# Side-chain changes across a nanobody interface with a Bacillota nucleotidyltransferase

The target was a nucleotidyltransferase from Bacillota, possibly a single domain of the full protein, and the binder was a nanobody. Residues are numbered sequentially along each chain as shown, so the nanobody numbers follow no antibody scheme.

Target sequence: MDNREISERINRFVESVIPEYNPEKIVLYGSYAKGTNNENSDIDIAIIVDEVKGSFLEKEARLYKIRRNIDSNIEPILIEKNSDRSGFLNHILSYGQILFSR

Starting nanobody sequence: QVQLVESGGGLVQAGGSLRLSCAASGFTSLKKTRYWYRQAPGKEREWVAAINRRGSWSEYADSVKGRFTISRDNAKNTVYLQMNSLKPEDTAVYYCYVRFDGKYWGQGTQVTVSA

The two are predicted to dock like this:
């Protein structure tokens, strides 16, 4: 699968997530963002929202259902923007590729 | 209800090593990203390391990269932080964290690195 095909699948995932989650940002991070990926690498995508209302577990599980028809290598994580002591979020933002920003 | 318990802290000389553990109870079979944070006296709590649910990916703060290794044993619901080449600047209370149905922090374990 070439870079155009991977980018297209990432874009399809992003477009499917936006209306359901109203995210502030969607960020590609990990090996794909660093350019160190191989054929076995996860496509690490962070979905950054203001706050999750209702069940966090169900909301995160839904992301896996969305990716199922797109690319099973997509590894989504749901992050609440206002997490206190958010060194991890700042870390991935420092090098990650912004896929969507509201 | 999820409970996290850290252990393995202590006093060590600079250049030494410690291995921290964080055991989780109250988990179902679902796996989540696990984190280590630390808080030095008079400072804000800062992120140290993270490992994804399968253990296939880990990330580190720049200040510890190359010296610390996060790992997990999902059969034991436990994450580890192997800390090598310790420096006095690593002195802090170390906390594990998980976002599950809520935000869960352990009680913390003290690490003190003497010059």
């Amino acid at each position: 699968m070439d870079n155009r095909e991977i980018s297209e699948r990432i874009n399809r995932f992003v477009e499917s997530v936006i209306p359901e989650y109203n995210p502030e940002k969607i960020v590609l991070y990990g090996s794909y963002a660093k350019g160190t990926n191989n054929e076995n690498s996860d496509i690490d995508i962070a979905i950054i929202v203001d706050e999750v209302k209702g069940s966090f577990l169900e909301k995160e599980a839904r992301l896996y259902k969305i990716r199922r028809n797109i690319d099973s290598n997509i590894e989504p994580i749901l992050i609440e923007k206002n997490s206190d002591r958010s060194g991890f979020l700042n870390h991935i933002l420092s090098y990650g590729q912004i896929l969507f920003s509201r | 209800q999820v409970q996290l318990v850290e252990s393995g802290g202590g006093l060590v000389q600079a250049g030494g090593s410690l291995r921290l553990s964080c055991a989780a109870s109250g988990f179902t079979s679902l796996k989540k990203t696990r984190y280590w944070y630390r808080q030095a006296p008079g400072k804000e709590r800062e992120w140290v390391a993270a490992i994804n649910r399968r253990g296939s990916w880990s990330e580190y703060a720049d200040s510890v990269k190359g010296r610390f290794t996060i790992s997990r044993d999902n059969a034991k619901n436990t994450v580890y932080l192997q800390m090598n080449s310790l420096k006095p600047e690593d002195t802090a209370v170390y906390y594990c964290y998980v976002r599950f149905d809520g935000k869960y922090w352990g009680q913390g374990t003290q690490v003190t690195v003497s010059a």

Nothing here was measured in the laboratory: the complexes were modelled, and each effect on binding was judged from how favourably a structure prediction model rated the interface.

## CDR1 and CDR2 facing Y29, K34 and F88

The first candidate carried W57→F, a change in CDR2 of the binder. It was expected to raise affinity for the target, and it became the working design. In the starting design, W57 had lain against Y29 and F88 of the target. F57 kept the contact with Y29 but exchanged F88 for G30 and S31, where a loop of the target runs into a helix. The smaller ring, still aromatic, may simply have suited this surface better than the bulkier indole.

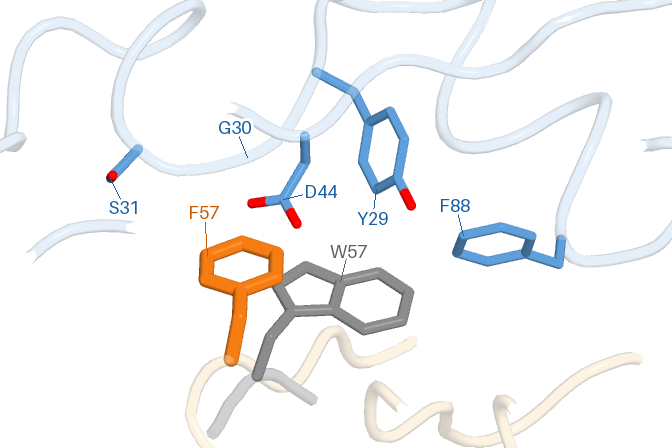
W57→F in the binder, with the old side chain in gray, the new one in orange and target residues Y29, G30, S31, D44 and F88 in blue. These views use one predicted model apiece and draw its polar contacts as dashes; a bond that most other predictions lack is treated as absent in the text.

The next candidate changed E59, also in CDR2, to lysine (E59→K). What this did, basically, was reduce predicted binding, and by a large margin, so the working design stayed as it was. E59 had formed a salt bridge with K34 of the target, hydrogen bonds to H91 and Y95, and further contacts with F88, H91 and Y95. With K59, the model no longer settled on a reliable arrangement of the two proteins, so no replacement contacts can be described. A likely reason is charge: lysine removed the acidic partner of K34 and put a second positive group in its place.

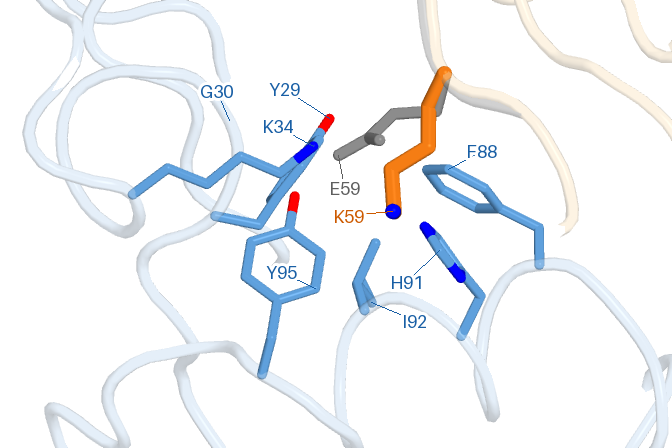
E59→K, with the variant laid onto the pose of the earlier design and target residues Y29, G30, K34, F88, H91, I92 and Y95 drawn.

In CDR1, Y35→W was then examined. Carrying it, the binder was probably no different from the working design, which was retained. Y35 had rested against F88 of the target; W35 did the same and also reached I77. Elsewhere, the binder's R99 gained a hydrogen bond to the backbone of L78 and K103 gained a salt bridge with E80, while R54 lost its salt bridge with E75. The preserved hydrophobic contact with F88 may account for the small effect, although the rearrangements around it make the balance hard to read.

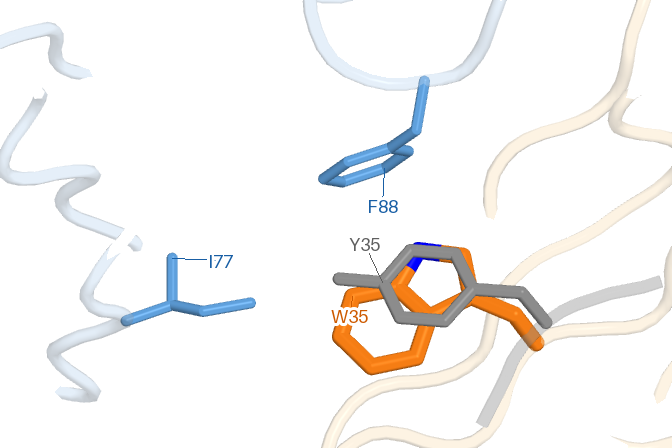
Y35→W in CDR1, shown with target residues I77 and F88.

## CDR3 beside F56 and E80

Attention moved to CDR3 with R99→E. This change was expected to lower affinity for the target, and it was not carried forward. R99 had touched F56, on a helix of the target, and formed a salt bridge with E80, on a neighbouring strand. E99 still touched F56 but now sat close to E80 with the same negative charge. Repulsion in place of attraction is the simplest explanation.

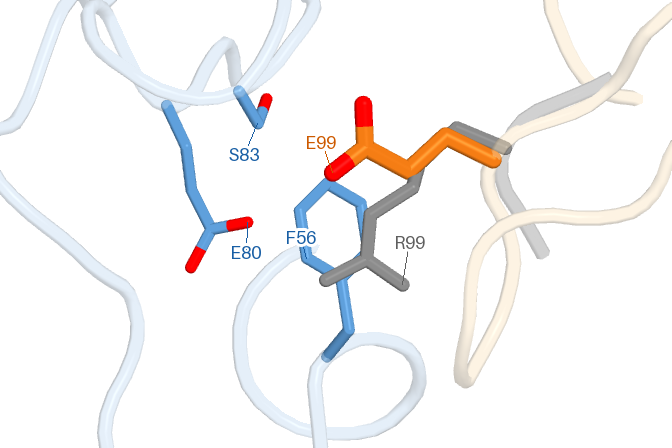
R99→E in CDR3, shown with target residues F56, E80 and S83.

## CDR2 beside N40, D42 and D44

The following candidate carried S56→R in CDR2. What the change did, basically, was boost predicted binding, and it was added to the working design alongside F57. S56 had made a hydrogen bond to D42 in a loop of the target. R56 formed a salt bridge with D42 and a hydrogen bond to the backbone of N40. The binder's N52 also gained a hydrogen bond to D44, whereas Y37 lost one to D84. A long, positively charged side chain probably suited this acidic patch better than a short, neutral one.

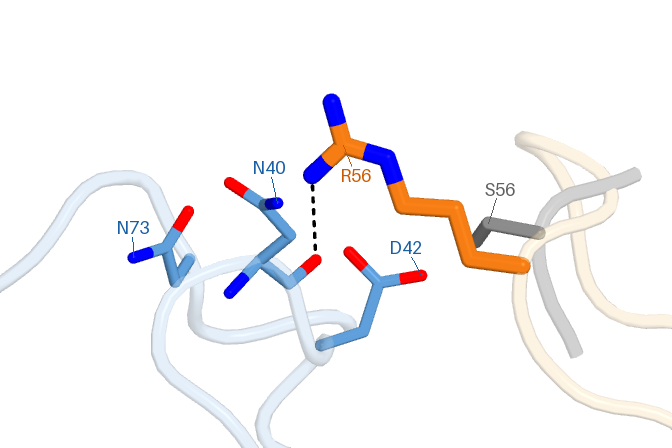
S56→R in CDR2, shown with target residues N40, D42 and N73.

Nearby, N52→H was introduced into the same loop of the binder. Carrying it, the binder was probably much weaker than the working design, which therefore kept N52. The asparagine had made hydrogen bonds to both D42 and D44 of the target. With H52, the prediction gave no dependable placement of the binder, so the fate of those bonds cannot be followed. The bulkier ring may have been too large for the space, but without a reliable pose that remains a guess.

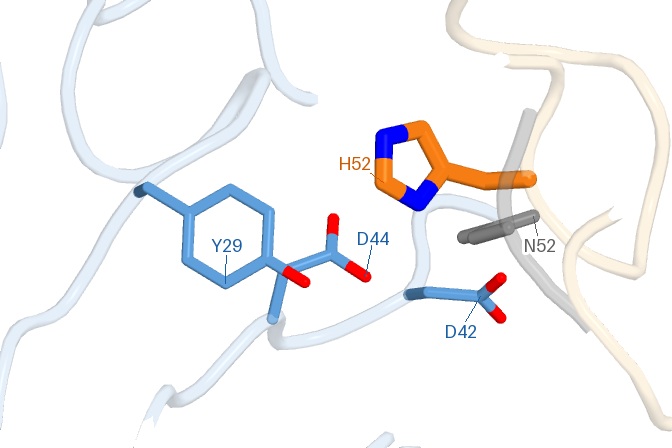
N52→H, with target residues Y29, D42 and D44 drawn.

## CDR3 and CDR1 along the E60 helix

F100→Y placed a hydroxyl group on an aromatic residue of CDR3. The change was expected to raise affinity for the target, and Y100 entered the working design. Before and after, residue 100 made the same recorded contact, with L57 on a helix of the target. The contacts therefore do not explain the gain. Tyrosine is more polar at its tip, but no new hydrogen bond appeared to show that this mattered.

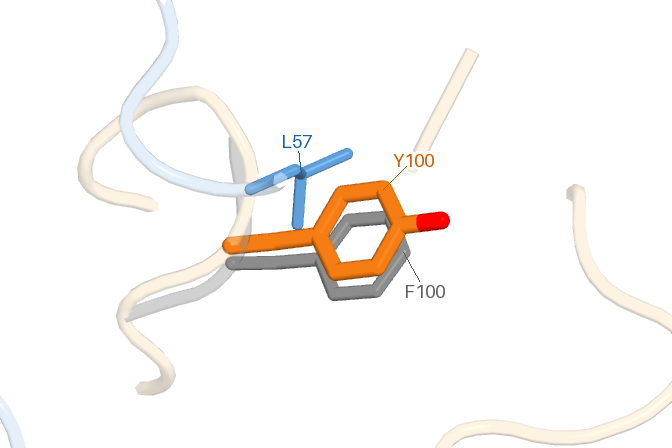
F100→Y in CDR3, shown with target residue L57.

Three changes were then made together: K32→R in CDR1, and R99→Q and D101→L in CDR3. What the set did, basically, was boost predicted binding, and all three were carried forward. The binder shifted its position on the target. K32 had paired with E60, whereas R32 formed a salt bridge with E75, despite lying near the like-charged R67. R99 had touched F56 and paired with E80; Q99 touched F56, E60 and I77, with hydrogen bonds to E60 and to the backbone of L78. D101 had made only marginal contact with F56 and L57, whereas L101 lay against E60 and A61, its own backbone hydrogen-bonded to E60.

The shift reached further. W47 of the binder exchanged G87 for S86, R53 gained a salt bridge with D42, A50 moved off F88, and N52 lost its hydrogen bond to D42. One plausible reading is that exchanging the acidic D101 for a hydrophobic residue eased the approach to E60, but the three changes were never separated and none can be credited alone.

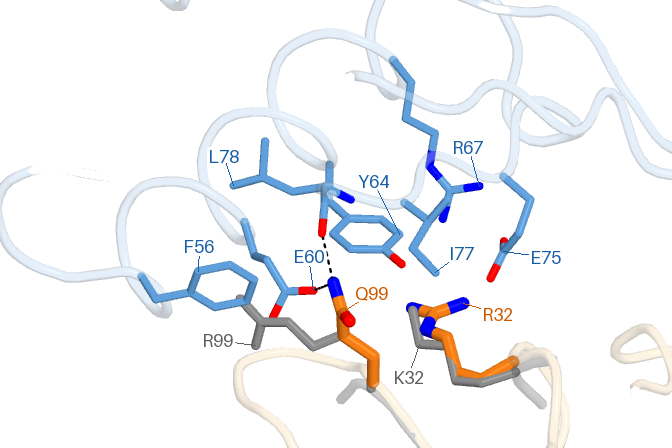
R99→Q and K32→R, with the old binder laid onto the new pose and target residues F56, E60, Y64, R67, E75, I77 and L78 drawn.

## From the S31 helix to H91 and Y95

Position 57 was revisited with F57→L. Carrying this change, the binder was probably far weaker than the working design, which kept F57. In the shifted pose, the phenylalanine had lain against G30, S31 and K34 of the target. L57 touched Y29, G30 and D44 instead, and the binder moved again: R32 left E75 and paired with E60, R53 lost its contact with D42, W47 regained G87, and A50 regained F88. Leucine is hydrophobic but not aromatic, so the ring itself was probably important here.

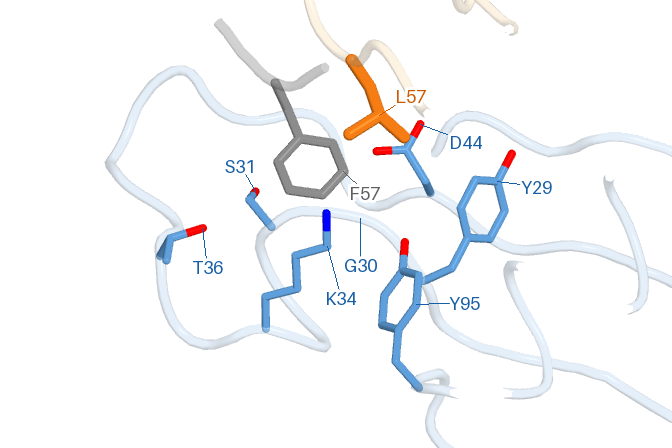
F57→L in CDR2, shown with target residues Y29, G30, S31, K34, T36, D44 and Y95.

In CDR3, Q99→N shortened a side chain while keeping its amide group. The change was expected to lower affinity for the target severely, and Q99 was retained. The glutamine had contacted F56, E60 and I77 and formed hydrogen bonds to E60 and to the backbone of L78. No trustworthy pose emerged with N99, so its contacts are unknown. Since the two residues share the same chemistry, the shorter reach of asparagine is the likeliest cause.

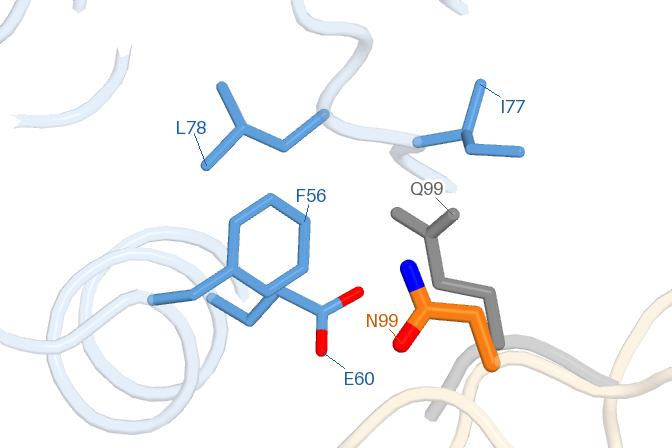
Q99→N, with the variant laid onto the pose of the earlier design and target residues F56, E60, I77 and L78 drawn.

The next candidate carried E59→S in CDR2. What this did, basically, was reduce predicted binding, again by a large margin, and E59 stayed in the working design. The glutamate had been hydrogen-bonded to H91 and Y95 on a target helix and had touched both. S59 touched only H91 and made neither hydrogen bond. Elsewhere, R32 gained a hydrogen bond to Y64, and L101 moved from E60 to L57. Serine is polar but short and uncharged, which probably left it unable to replace the glutamate.

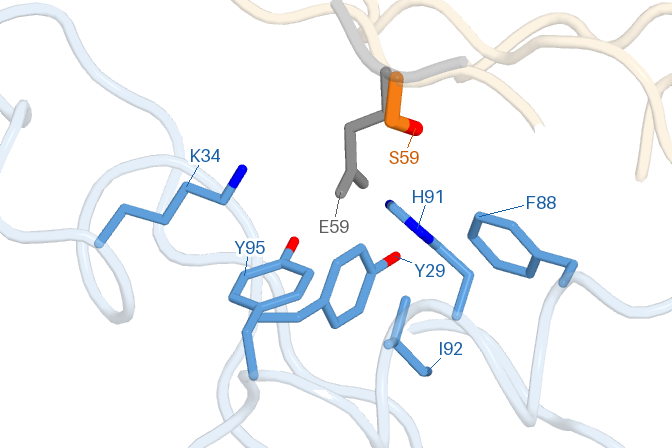
E59→S in CDR2, shown with target residues Y29, K34, F88, H91, I92 and Y95.

## CDR1 and CDR2 between D44 and E75

T33→R altered the middle of CDR1. Carrying it, the binder was probably stronger than the working design, and R33 was adopted. T33 had touched I77 in the starting complex but had no steady contact with the target in the working design. R33 lay against Y29 and formed a salt bridge with D44 on a target strand. An idle position thus acquired a charged partner, which plausibly explains the gain.

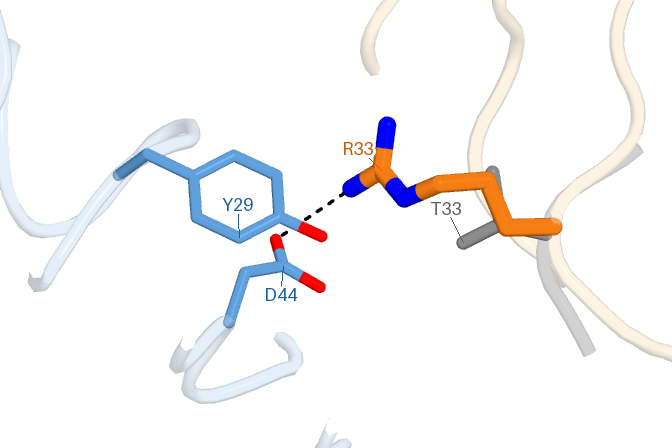
T33→R in CDR1, shown with target residues Y29 and D44.

At the adjacent position, R32→F replaced a positive charge with an aromatic ring. The change was expected to lower affinity for the target by a large amount, so R32 remained. The arginine had held a salt bridge with E75 while lying near R67 of the target. F32 escaped that like charge but found no steady contact of its own. Losing the attraction to E75 probably outweighed any relief from R67.

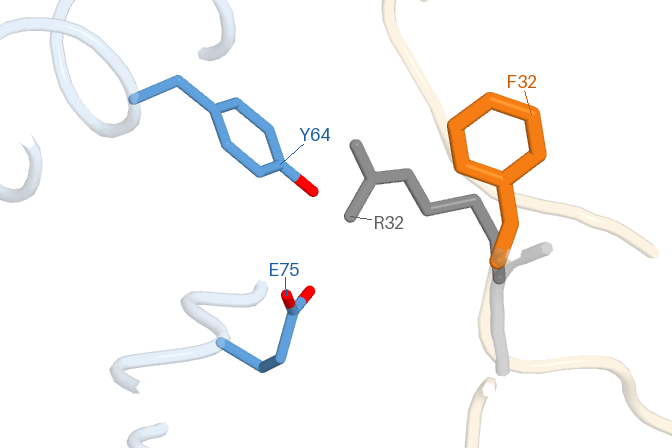
R32→F in CDR1, shown with target residues Y64 and E75.

Back in CDR2, N52→T was tried. What it did, basically, was leave predicted binding as it was, and the working design kept N52. By this stage the asparagine only grazed D42 of the target, its earlier hydrogen bonds being gone. T52 made similarly marginal contact with D42 and D44, while the neighbouring R53 gained a hydrogen bond to the backbone of S72. With so little resting on position 52, a small polar replacement probably had little to disturb.

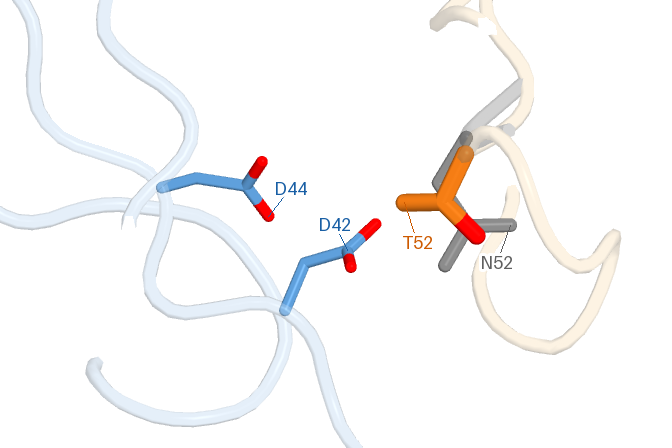
N52→T in CDR2, shown with target residues D42 and D44.

The newly placed arginine in CDR1 was next reversed in charge, through R33→D. Carrying this change, the binder was probably far weaker than the working design, which kept R33. The arginine had paired with D44 and touched Y29 of the target. With D33, no convincing arrangement of the complex was obtained. An aspartate at this point would bring a negative charge towards D44, and repulsion is the probable reason.

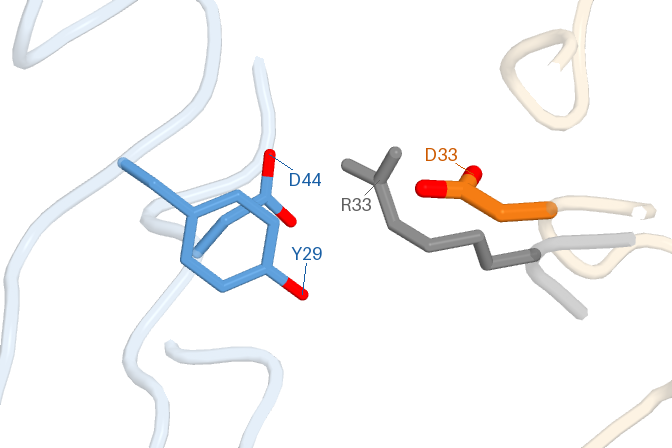
R33→D in CDR1, shown with target residues Y29 and D44.

## CDR1, CDR2 and CDR3 around the central contacts

One candidate combined R33→K in CDR1, F57→T in CDR2 and G102→K in CDR3. Together, the changes were expected to lower affinity for the target greatly, and none was carried forward. In the working design, R33 paired with D44 and touched Y29, F57 lay against G30, S31 and K34, and the backbone of G102 was hydrogen-bonded to E60. The model could not place the altered binder reliably. Threonine lacks the aromatic ring of F57, which may have contributed, but the combination does not show which change did the damage.

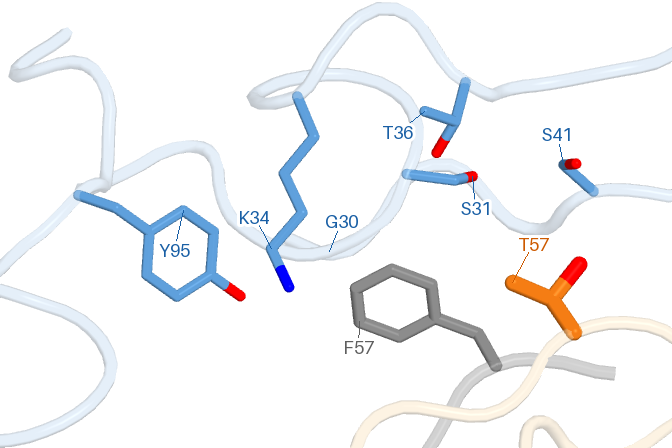
F57→T in CDR2, shown with target residues G30, S31, K34, T36, S41 and Y95.

E59→V then put a small hydrophobic residue into CDR2. What it did, basically, was reduce predicted binding by a large margin, and E59 was kept. The glutamate's hydrogen bonds to H91 and Y95 of the target disappeared, as did its contact with Y95, leaving V59 touching only H91. Valine's side chain can neither carry a charge nor form a hydrogen bond, which probably explains the loss.

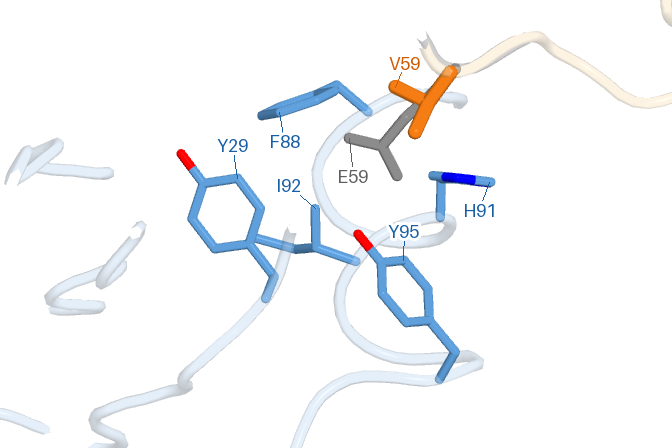
E59→V in CDR2, shown with target residues Y29, F88, H91, I92 and Y95.

In CDR1, Y35→L removed an aromatic ring. Carrying it, the binder was probably no different from the working design, and Y35 was retained. Both the tyrosine and the leucine rested against F88 of the target, and R33 gained a hydrogen bond to the backbone of E75. A hydrophobic contact with F88 may be all that this position needed to provide.

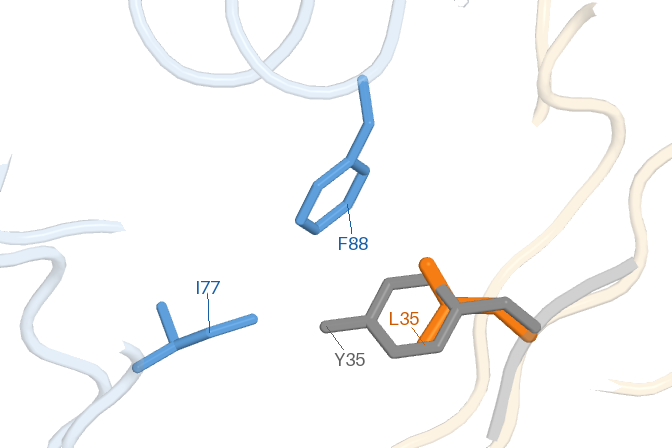
Y35→L in CDR1, shown with target residues I77 and F88.

A50→V slightly enlarged a small residue in CDR2. The change was expected to leave affinity for the target intact, and A50 stayed in place. Alanine and valine alike only grazed F88. R33 gained a hydrogen bond to the backbone of E75 and E59 a salt bridge with K34, yet these additions brought no predicted improvement, and the contacts do not explain why.

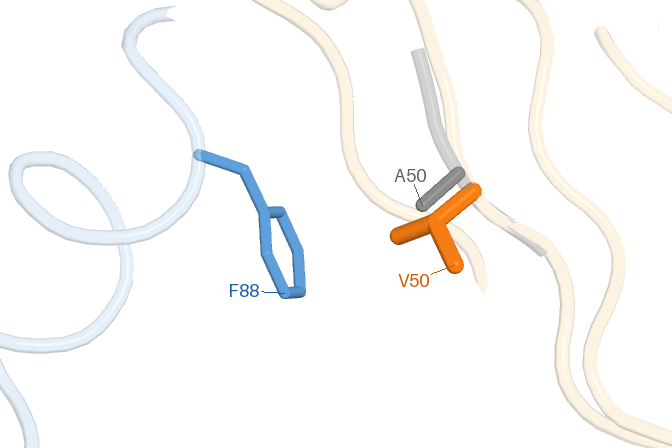
A50→V in CDR2, shown with target residue F88.

## The assembled interface

The best design overall was the working design that included T33→R. It combined K32→R, T33→R, S56→R, W57→F, R99→Q, F100→Y and D101→L, and was predicted to bind far better than the starting nanobody. In its final pose, R53 and R54 both paired with D42 of the target, while R56 no longer had a listed contact. Y100 lay against Y64, and K103 paired with E80.

Final nanobody sequence: QVQLVESGGGLVQAGGSLRLSCAASGFTSLKRRRYWYRQAPGKEREWVAAINRRGRFSEYADSVKGRFTISRDNAKNTVYLQMNSLKPEDTAVYYCYVQYLGKYWGQGTQVTVSA

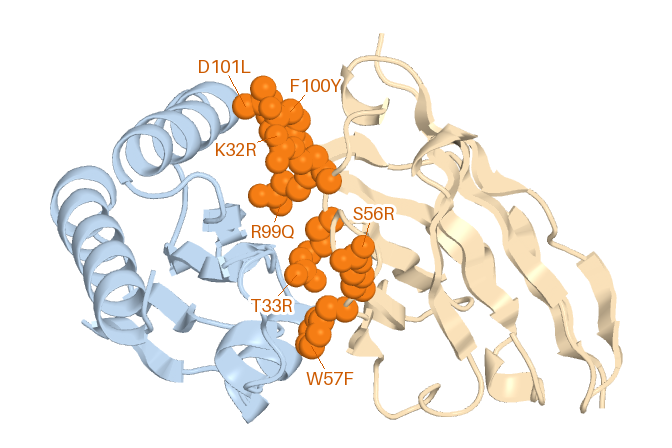
The whole final complex, with the target in pale blue, the binder in pale orange and the side chains that differ from the start shown as orange spheres.

## What this target asks of a binder

The predictions favor a glutamate at binder position 59, facing H91 and Y95 of the target: lysine, serine and valine all scored far worse. At position 57 they favor phenylalanine, beside G30, S31 and K34. Tryptophan rated lower and leucine far lower, while threonine was tested only in combination.

The acidic residues of the target call for positive charge. Arginine is favored at position 33, opposite D44, where aspartate should be avoided; lysine there remains unresolved. At position 32, arginine opposite E75 is far preferable to phenylalanine, though its advantage over lysine was never isolated. Arginine at position 56 was favored when introduced, even though R53 and R54 cover D42 in the final pose.

In CDR3, glutamine at position 99 suits E60 and the backbone of L78. Asparagine appears too short, and glutamate was unfavorable beside E80. The benefit of glutamine over arginine, like that of leucine at position 101, was seen only within a joint change. Tyrosine is favored over phenylalanine at position 100, for reasons the contacts do not reveal.

Other positions seem more permissive. Tyrosine, tryptophan and leucine scored alike at position 35 against F88, as did alanine and valine at position 50. Position 52 accepted threonine in the later design, but histidine was strongly disfavored in an earlier one. Overall, the predictions favor matching the target's acidic patches with positive charge, keeping E59 and F57, and avoiding negative charge near D44 and E80.